A lone leucine sits among glycines and acidic residues in a loop of our target, a restriction endonuclease from Glycomyces. Beside that loop, a set of strands presents a mix of hydrophobic and charged side chains. We approach this surface with a helical minibinder of 71 residues. All structures and binding outcomes here come from computation, and none is measured.

Target sequence: MFEFPIRLIPGVGIDGAHFGEPRSAHRESLGDFDSFTRGNPEVLVDIYVPSMVTLEYDDNDNLKYLQIANNQAQVYWEDVQLSDEPVEQVRAAMRARGHEPVTVVNVDFYPELGLRLGVEWTDLGGPNEDREGELVREISLIQEETELAELQRKIREMGA

Starting binder: MTELEKKLVKLFEEFKENLDDYEKREELYKKISRTFDKILKEAKNKKEVSPTLIKLAKQFLYIRAKYGNKQ

The two are predicted to dock like this:
């Protein structure tokens, strides 16, 4: 089972789920899971509880993409806590380390890391106050070679 | 089930009934997310993970994964 804190390692994945590993190995080792389809074309996504880590696999059934949607998780890249933090605080920390995001709607993309940060607004004020404002709530990692290769291909197609 | 868990179940039902009303769906998603945050915070404080929490977490993550942010 996945245990927090989780450390993202660009190009590699996370403890217990490395890019290129087969779905069957994760289902055997990571405890309780369920599955659903999403996207167009639809792909089969495995979700591991209670961590709320989702894993997606390529056409050879090997790990390609992971997402952490647990709002109360401790998720790090290097020494930067990403999860449930104010997005501007995360942006500042990433910029201090030389990484500028590309923002589309409410997602920050760091393609050189294969990292995507989904942002949600929250208003959890009052006696159970926690964080308020635009917070990082979804964290995704994809192998950066894949993301860079797609960008390079797109650039070549535009220039040809 | 706790009162927060009952509230979340009702919100899931409303969400599924309003998939075609984009504005209403977004409003319900925000309420769902907020309510789930409170449930998780309580479970973390009690260090308890119940079968009910697991079921609700799967339902919420399904909604977030299918209808939430995706590139």
């Amino acid at each position: 089972m996945f245990e927090f804190p989780i450390r993202l390692i660009p190009g590699v994945g996370i403890d217990g789920a490395h890019f290129g590993e087969p779905r069957s190995a994760h289902r055997e080792s990571l405890g309780d899971f369920d599955s659903f389809t999403r996207g167009n074309p639809e792909v089969l996504v495995d979700i591991y509880v209670p961590s709320m880590v989702t894993l997606e696999y390529d056409d050879n059934d090997n790990l390609k993409y992971l997402q952490i949607a647990n709002n109360q998780a401790q998720v790090y890249w290097e020494d930067v806590q990403l999860s449930d933090e104010p997005v501007e605080q995360v942006r500042a920390a990433m910029r201090a380390r030389g990484h500028e995001p590309v923002t589309v709607v409410n997602v920050d993309f760091y393609p050189e890391l294969g990292l995507r940060l989904g942002v949600e607004w929250t208003d959890l004020g009052g006696p159970n106050e926690d964080r308020e404002g635009e917070l990082v709530r979804e964290i995704s990692l994809i192998q950066e070679e894949t993301e860079l290769a797609e960008l390079q291909r797109k650039i070549r197609e535009m220039g040809a | 089930m706790t009162e927060l868990e009952k509230k979340l179940v009702k919100l899931f039902e409303e969400f599924k009934e309003n998939l075609d009303d984009y504005e209403k769906r977004e409003e319900l998603y925000k309420k769902i997310s907020r309510t789930f945050d409170k449930i998780l915070k309580e479970a973390k404080n009690k260090k308890e993970v119940s079968p009910t929490l697991i079921k609700l977490a799967k339902q919420f993550l399904y909604i977030r994964a299918k209808y939430g942010n995706k590139q």

The binder's second helix lies by the target's Leu124 loop, while its third helix runs across target Phe36, Ile47 and Met52. Every replacement is made in the binder, and each mutant is compared with the parent sequence, meaning the best design so far.

## Mutant 1: R64F

Problem: Binder Arg64 forms a salt bridge with target Glu120 and hydrogen bonds to Asn71 and the backbone of Ala69 and Arg137. How does R64F bind compared with the parent sequence?

Solution: It is predicted to bind more weakly, with no reliable placement on the target. A phenyl ring has neither charge nor hydrogen bond donors, which probably explains the loss.

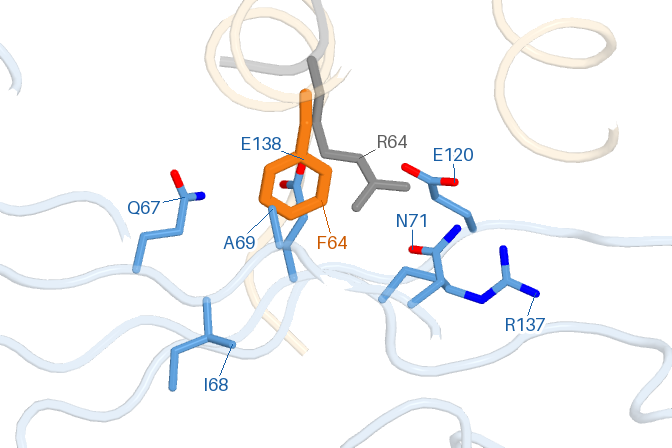
R64F laid onto the earlier pose near target Ala69, Asn71 and Glu120, with the old side chain gray, the new one orange and target residues blue. Each close-up shows one of several predicted models, with close polar atoms joined by dashes; the text goes by what most predictions agree on, which may be fewer bonds.

## Mutant 2: L40V

Problem: Binder Leu40 rests against target Gln72. Would L40V make a stronger or weaker binder?

Solution: Stronger, by prediction. Valine still meets Gln72, so the contacts do not explain the gain. L40V joins the parent sequence.

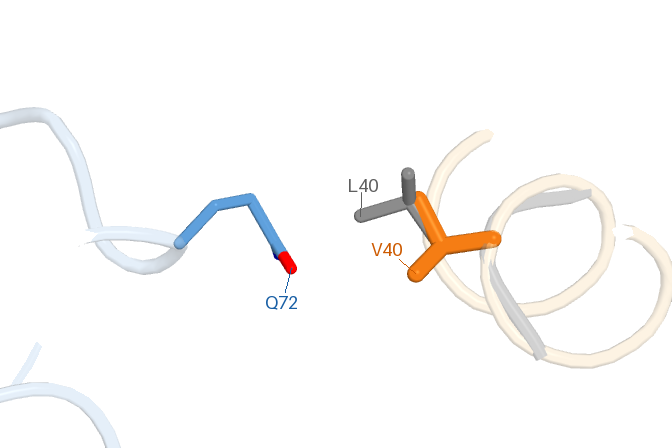
L40V beside target Gln72, with the old binder laid onto the new pose.

## Mutant 3: K41M

Problem: Binder Lys41 only grazes target Leu124 and Glu129. Does K41M improve binding?

Solution: No, predicted binding is on a par. Methionine finds no lasting partner, and the lysine apparently has little to lose in this pose. Lys41 stays.

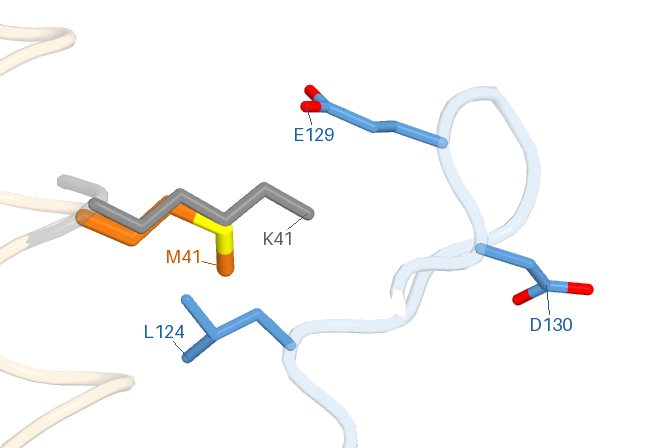
K41M near target Leu124, Glu129 and Asp130.

## Mutant 4: R64H

Problem: Binder Arg64 still bonds to target Glu120, Asn71 and the Ala69 backbone. Does R64H hold the target more tightly?

Solution: Seemingly not; its predicted grip loosens sharply, and no dependable pose emerges. Histidine is shorter and mostly neutral, so it probably cannot maintain this parent's polar network.

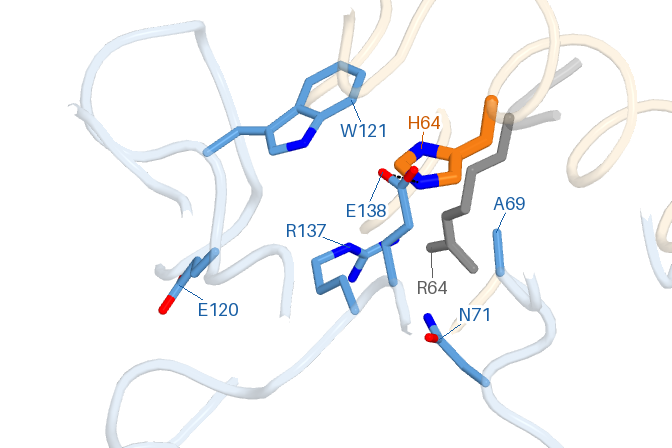
R64H among target Ala69, Asn71, Glu120 and Glu138.

## Mutant 5: Y62K, N69Y, K70R

Problem: Binder Tyr62 hydrogen bonds to target Asp34 and leans on Phe36 and Ile47. Binder Asn69 has no regular partner, while Lys70 meets target Glu56 and Tyr65. Do Y62K, N69Y and K70R tighten binding?

Solution: No, the mutant is predicted to bind less tightly. In a shifted pose, Lys62 keeps only target Phe36, Tyr69 gains a hydrogen bond to target Glu120, and Arg70 is unengaged. The losses, including the Glu56 salt bridge, may outweigh the gain.

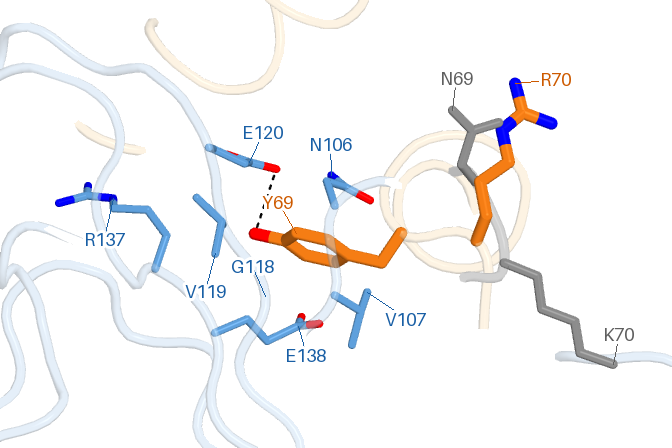
N69Y and K70R near target Asn106, Glu120 and Glu138, with the old binder laid onto the new pose.

## Mutant 6: A65N

Problem: Binder Ala65 hydrogen bonds through its backbone to target Arg38. Is A65N positive, negative or null for affinity?

Solution: Strongly negative, the prediction says, with no convincing docking. The larger polar side chain may not fit the way this parent sits.

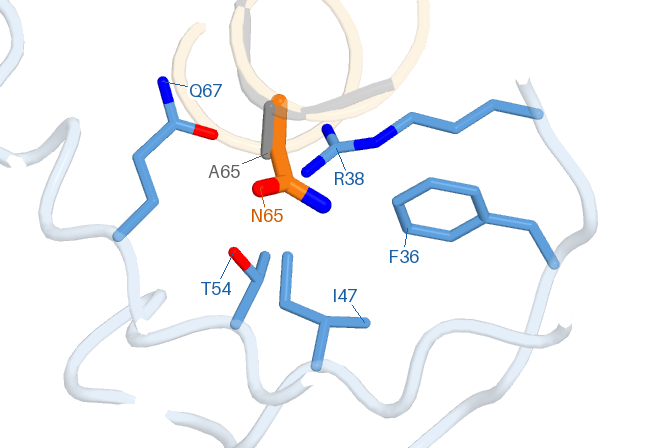
A65N laid onto the earlier pose near target Phe36, Arg38, Thr54 and Gln67.

## Mutant 7: R34T, Y62W, K70Q

Problem: Binder Arg34 and Lys70 pair with target Asp123 and Glu56, and Tyr62 bonds to target Asp34. How does a mutant with R34T, Y62W and K70Q compare?

Solution: Modelled binding is weaker, and its position is uncertain. Removing the positive charges could be responsible, as could the bulk of tryptophan.

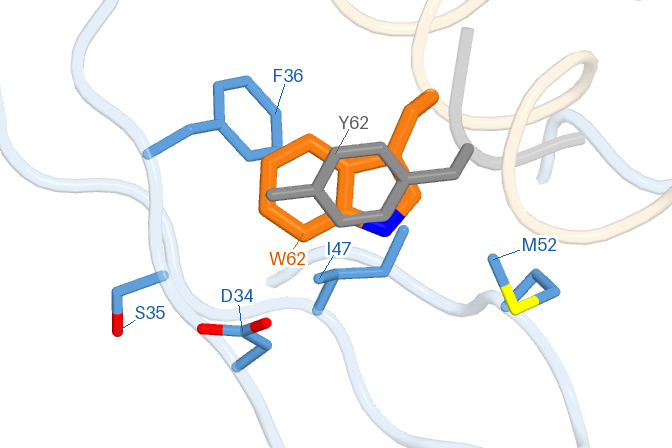
Y62W near target Asp34, Phe36 and Ile47.

## Mutant 8: D37V, V40S, K41N

Problem: Binder Asp37 bonds to target Thr122 and Arg137, Val40 touches target Gln72, and Lys41 skims the Leu124 loop. Would D37V, V40S and K41N give a stronger or weaker binder?

Solution: Much weaker in the prediction, with no settled pose. Losing the salt bridge to Arg137 is a plausible cause, though it is not isolated here.

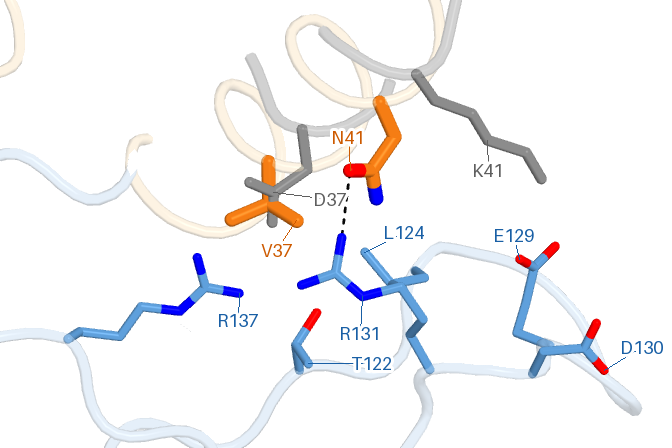
D37V and K41N near target Thr122, Leu124 and Arg137.

## Mutant 9: Y62N, A65T, Q71M

Problem: Binder Tyr62 covers target Phe36 and Ile47, Ala65 bonds to target Arg38, and Gln71 meets target Val107 and Arg116. Do Y62N, A65T and Q71M improve binding?

Solution: No, computed binding declines. The binder moves, and although Thr65 lies against target Arg38, Asn62 hardly reaches the surface and Met71 has no stable contact. Reduced packing at position 62 may contribute.

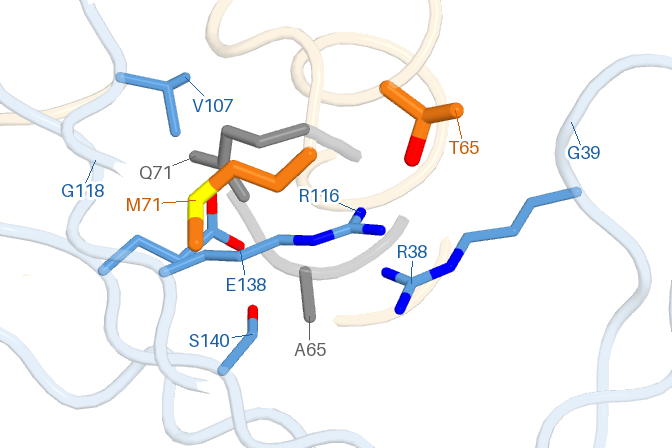
Q71M and A65T near target Arg38, Val107 and Arg116.

## Mutant 10: Y62K, N69Y, K70Y

Problem: Binder Tyr62 contacts target Asp34, Phe36 and Ile47, binder Asn69 is free, and Lys70 pairs with target Glu56. Do Y62K, N69Y and K70Y give a tighter hold?

Solution: Seemingly yes, as modelled. The pose shifts, and Lys62 forms a salt bridge with target Asp34 while lying along Phe36 and Ile47. Tyr69 touches target Asn106, and Tyr70 settles against target Val107 and Glu138.

Only position 70 differs from mutant 5, so tyrosine beats arginine in this setting, perhaps because its ring gives the tail a resting place. All three replacements are carried forward.

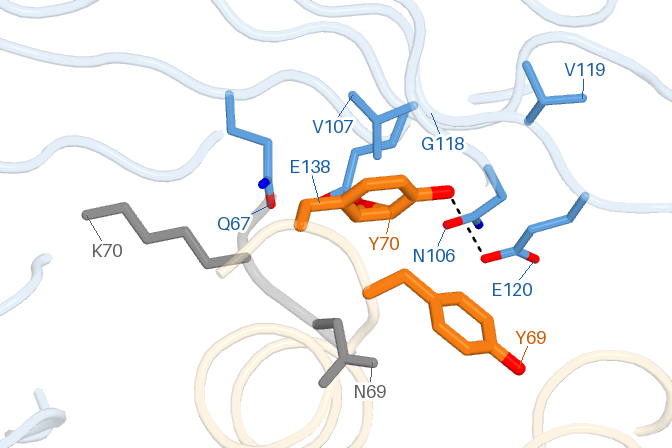
K70Y and N69Y near target Asn106, Val107 and Glu138.

## Mutant 11: T35V, R64H, Y70R

Problem: Binder Thr35 has no consistent contact, Arg64 now pairs with target Glu138, and Tyr70 lies on target Val107 and Glu138. Do T35V, R64H and Y70R tighten binding?

Solution: No, the mutant is expected to bind about as tightly. His64 hydrogen bonds to target Glu138, while Arg70 pairs with target Glu56 but approaches the like charges of Arg38 and Arg116. Histidine's cost at position 64 seems to depend on its surroundings. The parent sequence stands.

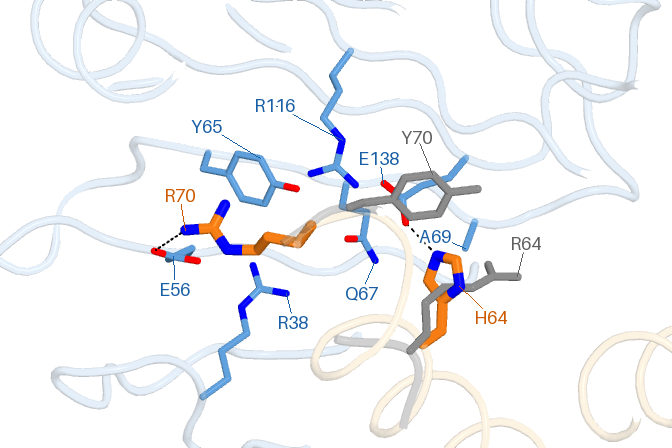
Y70R and R64H near target Arg38, Glu56, Arg116 and Glu138.

## Mutant 12: R64H, A65N, Y70R

Problem: Binder Arg64 and Tyr70 both meet target Glu138, and Ala65 touches target Phe36 and Arg38. How do R64H, A65N and Y70R rate for affinity?

Solution: Very negative, most likely, as the prediction falls steeply and yields no trustworthy pose. Comparison with mutant 11 casts suspicion on A65N, although T35V is also absent.

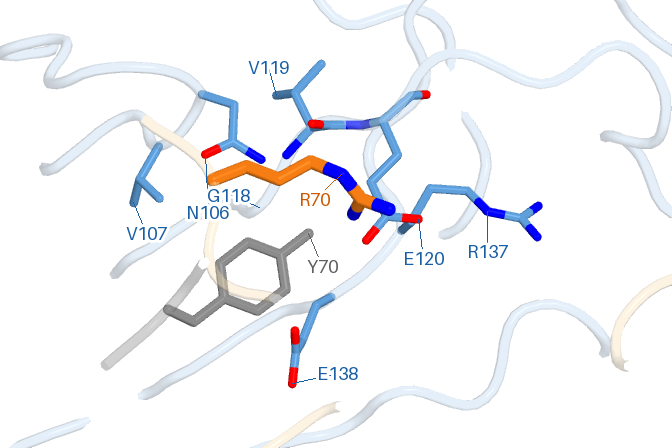
Y70R laid onto the earlier pose near target Val107, Glu120 and Glu138.

## Mutant 13: F60Y, R64H, A65N

Problem: Binder Phe60 brushes target Met52, Arg64 pairs with target Glu138, and Ala65 sits by target Phe36 and Arg38. How does binding compare after F60Y, R64H and A65N?

Solution: It is predicted to be far weaker, with no clear binding mode. R64H and A65N, shared with mutant 12, may together disrupt this turn of the helix.

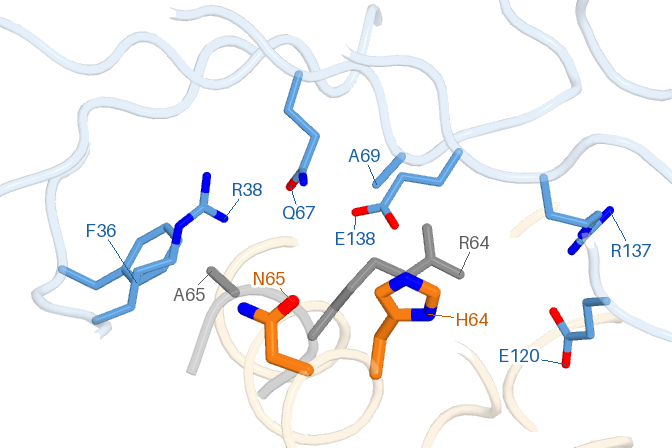
R64H and A65N near target Phe36, Arg38 and Glu138.

## Mutant 14: A65N

Problem: In this parent, binder Ala65 touches target Phe36 as well as bonding to Arg38. Would A65N alone be stronger or weaker?

Solution: Weaker, as computed. Asn65 leans on target Arg38 without a hydrogen bond, and the binder shifts, losing contacts with target Leu124. Accommodating asparagine appears to disturb the other helix.

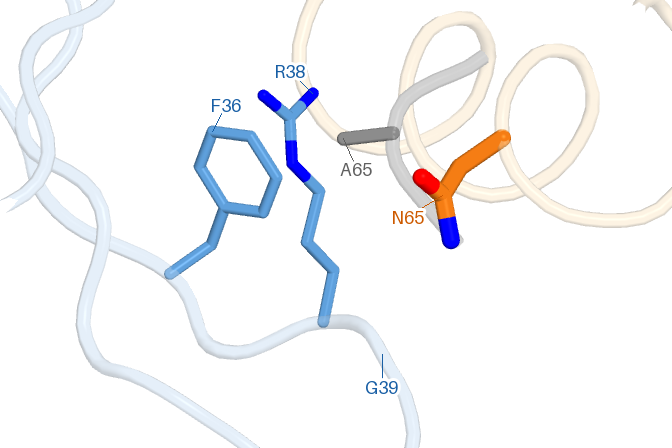
A65N beside target Phe36, Arg38 and Gly39.

## Mutant 15: Y29W, D37Y, K41L

Problem: Binder Tyr29 bonds to target Glu120, Asp37 to target Arg137, and Lys41 now to target Asp130 and the nearby loop backbone. Do Y29W, D37Y and K41L strengthen the hold?

Solution: Seemingly not; the modelled grip loosens greatly and the placement becomes unreliable. These greasier side chains probably cannot replace the salt bridges and hydrogen bonds.

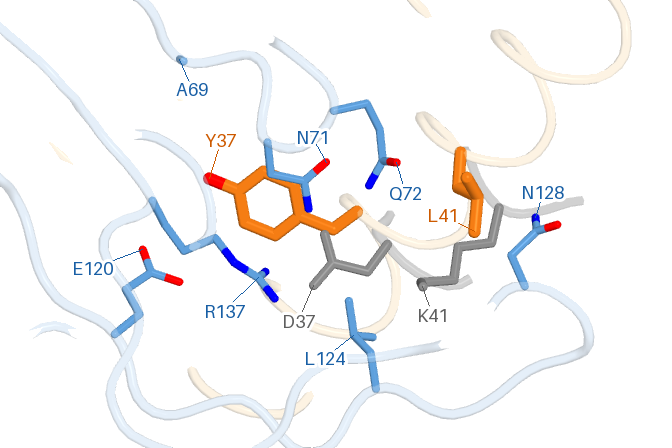
D37Y and K41L near target Gln72, Leu124 and Arg137.

## Mutant 16: D37G

Problem: Binder Asp37 nestles against target Leu124 and forms a salt bridge with Arg137. Does D37G bind more tightly?

Solution: No, far less tightly by prediction, with no credible pose. This single replacement shows that position 37 matters. Glycine removes the charge and packing, and may also destabilize the helix.

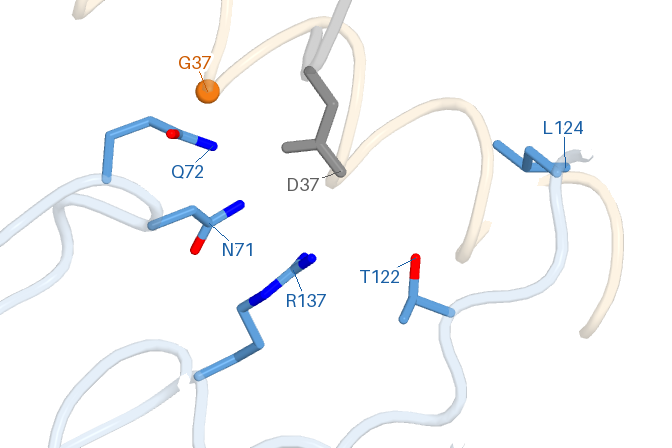
D37G near target Thr122, Leu124 and Arg137.

## Mutant 17: K62G

Problem: Binder Lys62 pairs with target Asp34 and stretches over Phe36 and Ile47. Is K62G positive, negative or null?

Solution: Heavily negative for predicted affinity. Gly62 makes no lasting contact, and binder Lys58 and Arg64 lose packing too. Lysine seems to offer both a charged tip and a hydrocarbon stem, though glycine's flexibility could add to the damage.

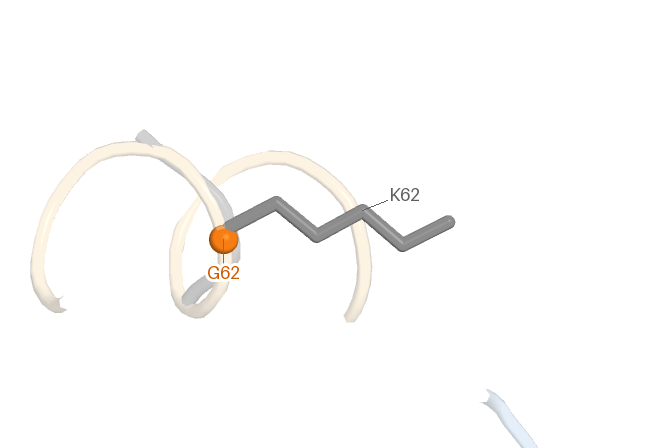
K62G with the old binder laid onto the new pose and no target residue close enough to draw.

## Mutant 18: S33T, V40M, A65N

Problem: Binder Ser33 lightly touches target Glu120, Val40 rests on target Gln72, and Ala65 meets target Phe36 and Arg38. How does a mutant with S33T, V40M and A65N compare?

Solution: It is predicted to bind more tightly. Asn65 now lies against target Phe36 and hydrogen bonds to Arg38, Thr54 and Gln67, a good match for an amide that both donates and accepts. Binder Thr33 and Met40 make only glancing contacts.

Because A65N alone sets this same parent back, one or both companions probably help it seat, though their contacts do not show how. All three replacements are kept.

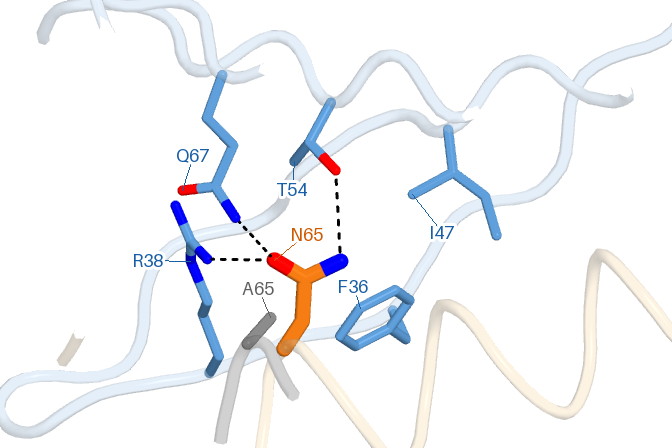
A65N among target Phe36, Arg38, Thr54 and Gln67.

## Mutant 19: K41E, K44N, Y69K

Problem: Binder Lys41 bonds to target Asp130 and the backbone of Leu124, Gly125 and Gly126. Binder Lys44 skims target Gln72 and Pro127, and Tyr69 rests on target Glu120. Would K41E, K44N and Y69K be stronger or weaker?

Solution: Much weaker, the prediction indicates. In an altered pose, Glu41 retains only target Gln72, Asn44 bonds to target Asn70, and Lys69 scarcely reaches target Asn106. Reversing a charge beside an acidic loop is the likeliest cause, but it is not tested alone.

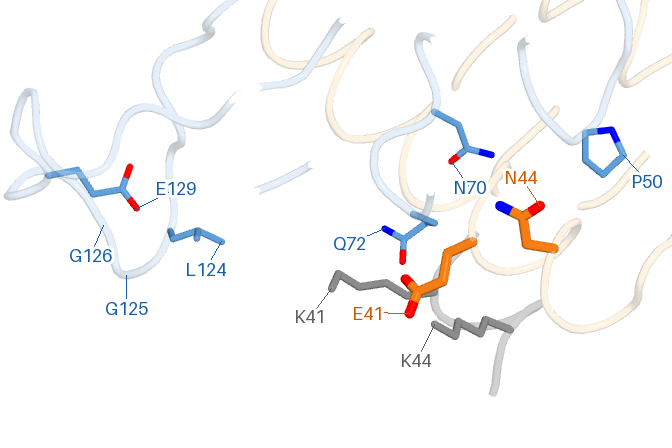
K41E and K44N near target Asn70, Gln72, Leu124 and Gly126.

## The resulting design

Mutant 18 is the best overall, with far better predicted binding than the start and a confidently modelled interface. It carries S33T, L40M, Y62K, A65N, N69Y and K70Y.

Final binder: MTELEKKLVKLFEEFKENLDDYEKREELYKKITRTFDKIMKEAKNKKEVSPTLIKLAKQFLKIRNKYGYYQ

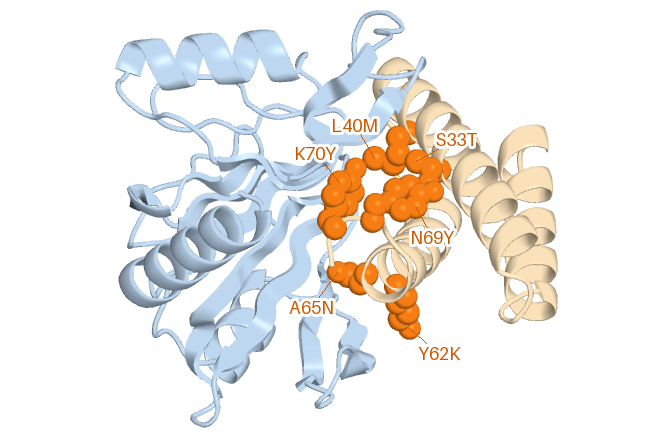
The whole final complex, with the target pale blue, the binder pale orange and side chains that differ from the start as orange spheres.

## What this target wants

On the binder's second helix, the predictions favor complementary charges: Arg34 for target Asp123, Asp37 for target Arg137, and Lys41 for target Asp130 and the loop backbone, once the pose brings it within reach. All of them also flank target Leu124.

On the third helix, binder Ile54, Ala57, Phe60 and Leu61 cover the hydrophobic patch of target Ile47, Val49 and Met52. Next to them, the favored design has a long, positive Lys62 for target Asp34 and Phe36, and Arg64 for target Glu120 and Glu138. Binder Asn65 adds hydrogen bonds, but succeeds only in the company of Thr33 and Met40. In the tail, an aromatic Tyr70 suits the surface by target Glu138.

The predictions argue against glycine at binder positions 37 or 62, phenylalanine at 64, and combinations that strip or reverse the second helix's charges. Histidine at 64 and asparagine at 65 are risky alone, and need to be judged together with the rest of the sequence.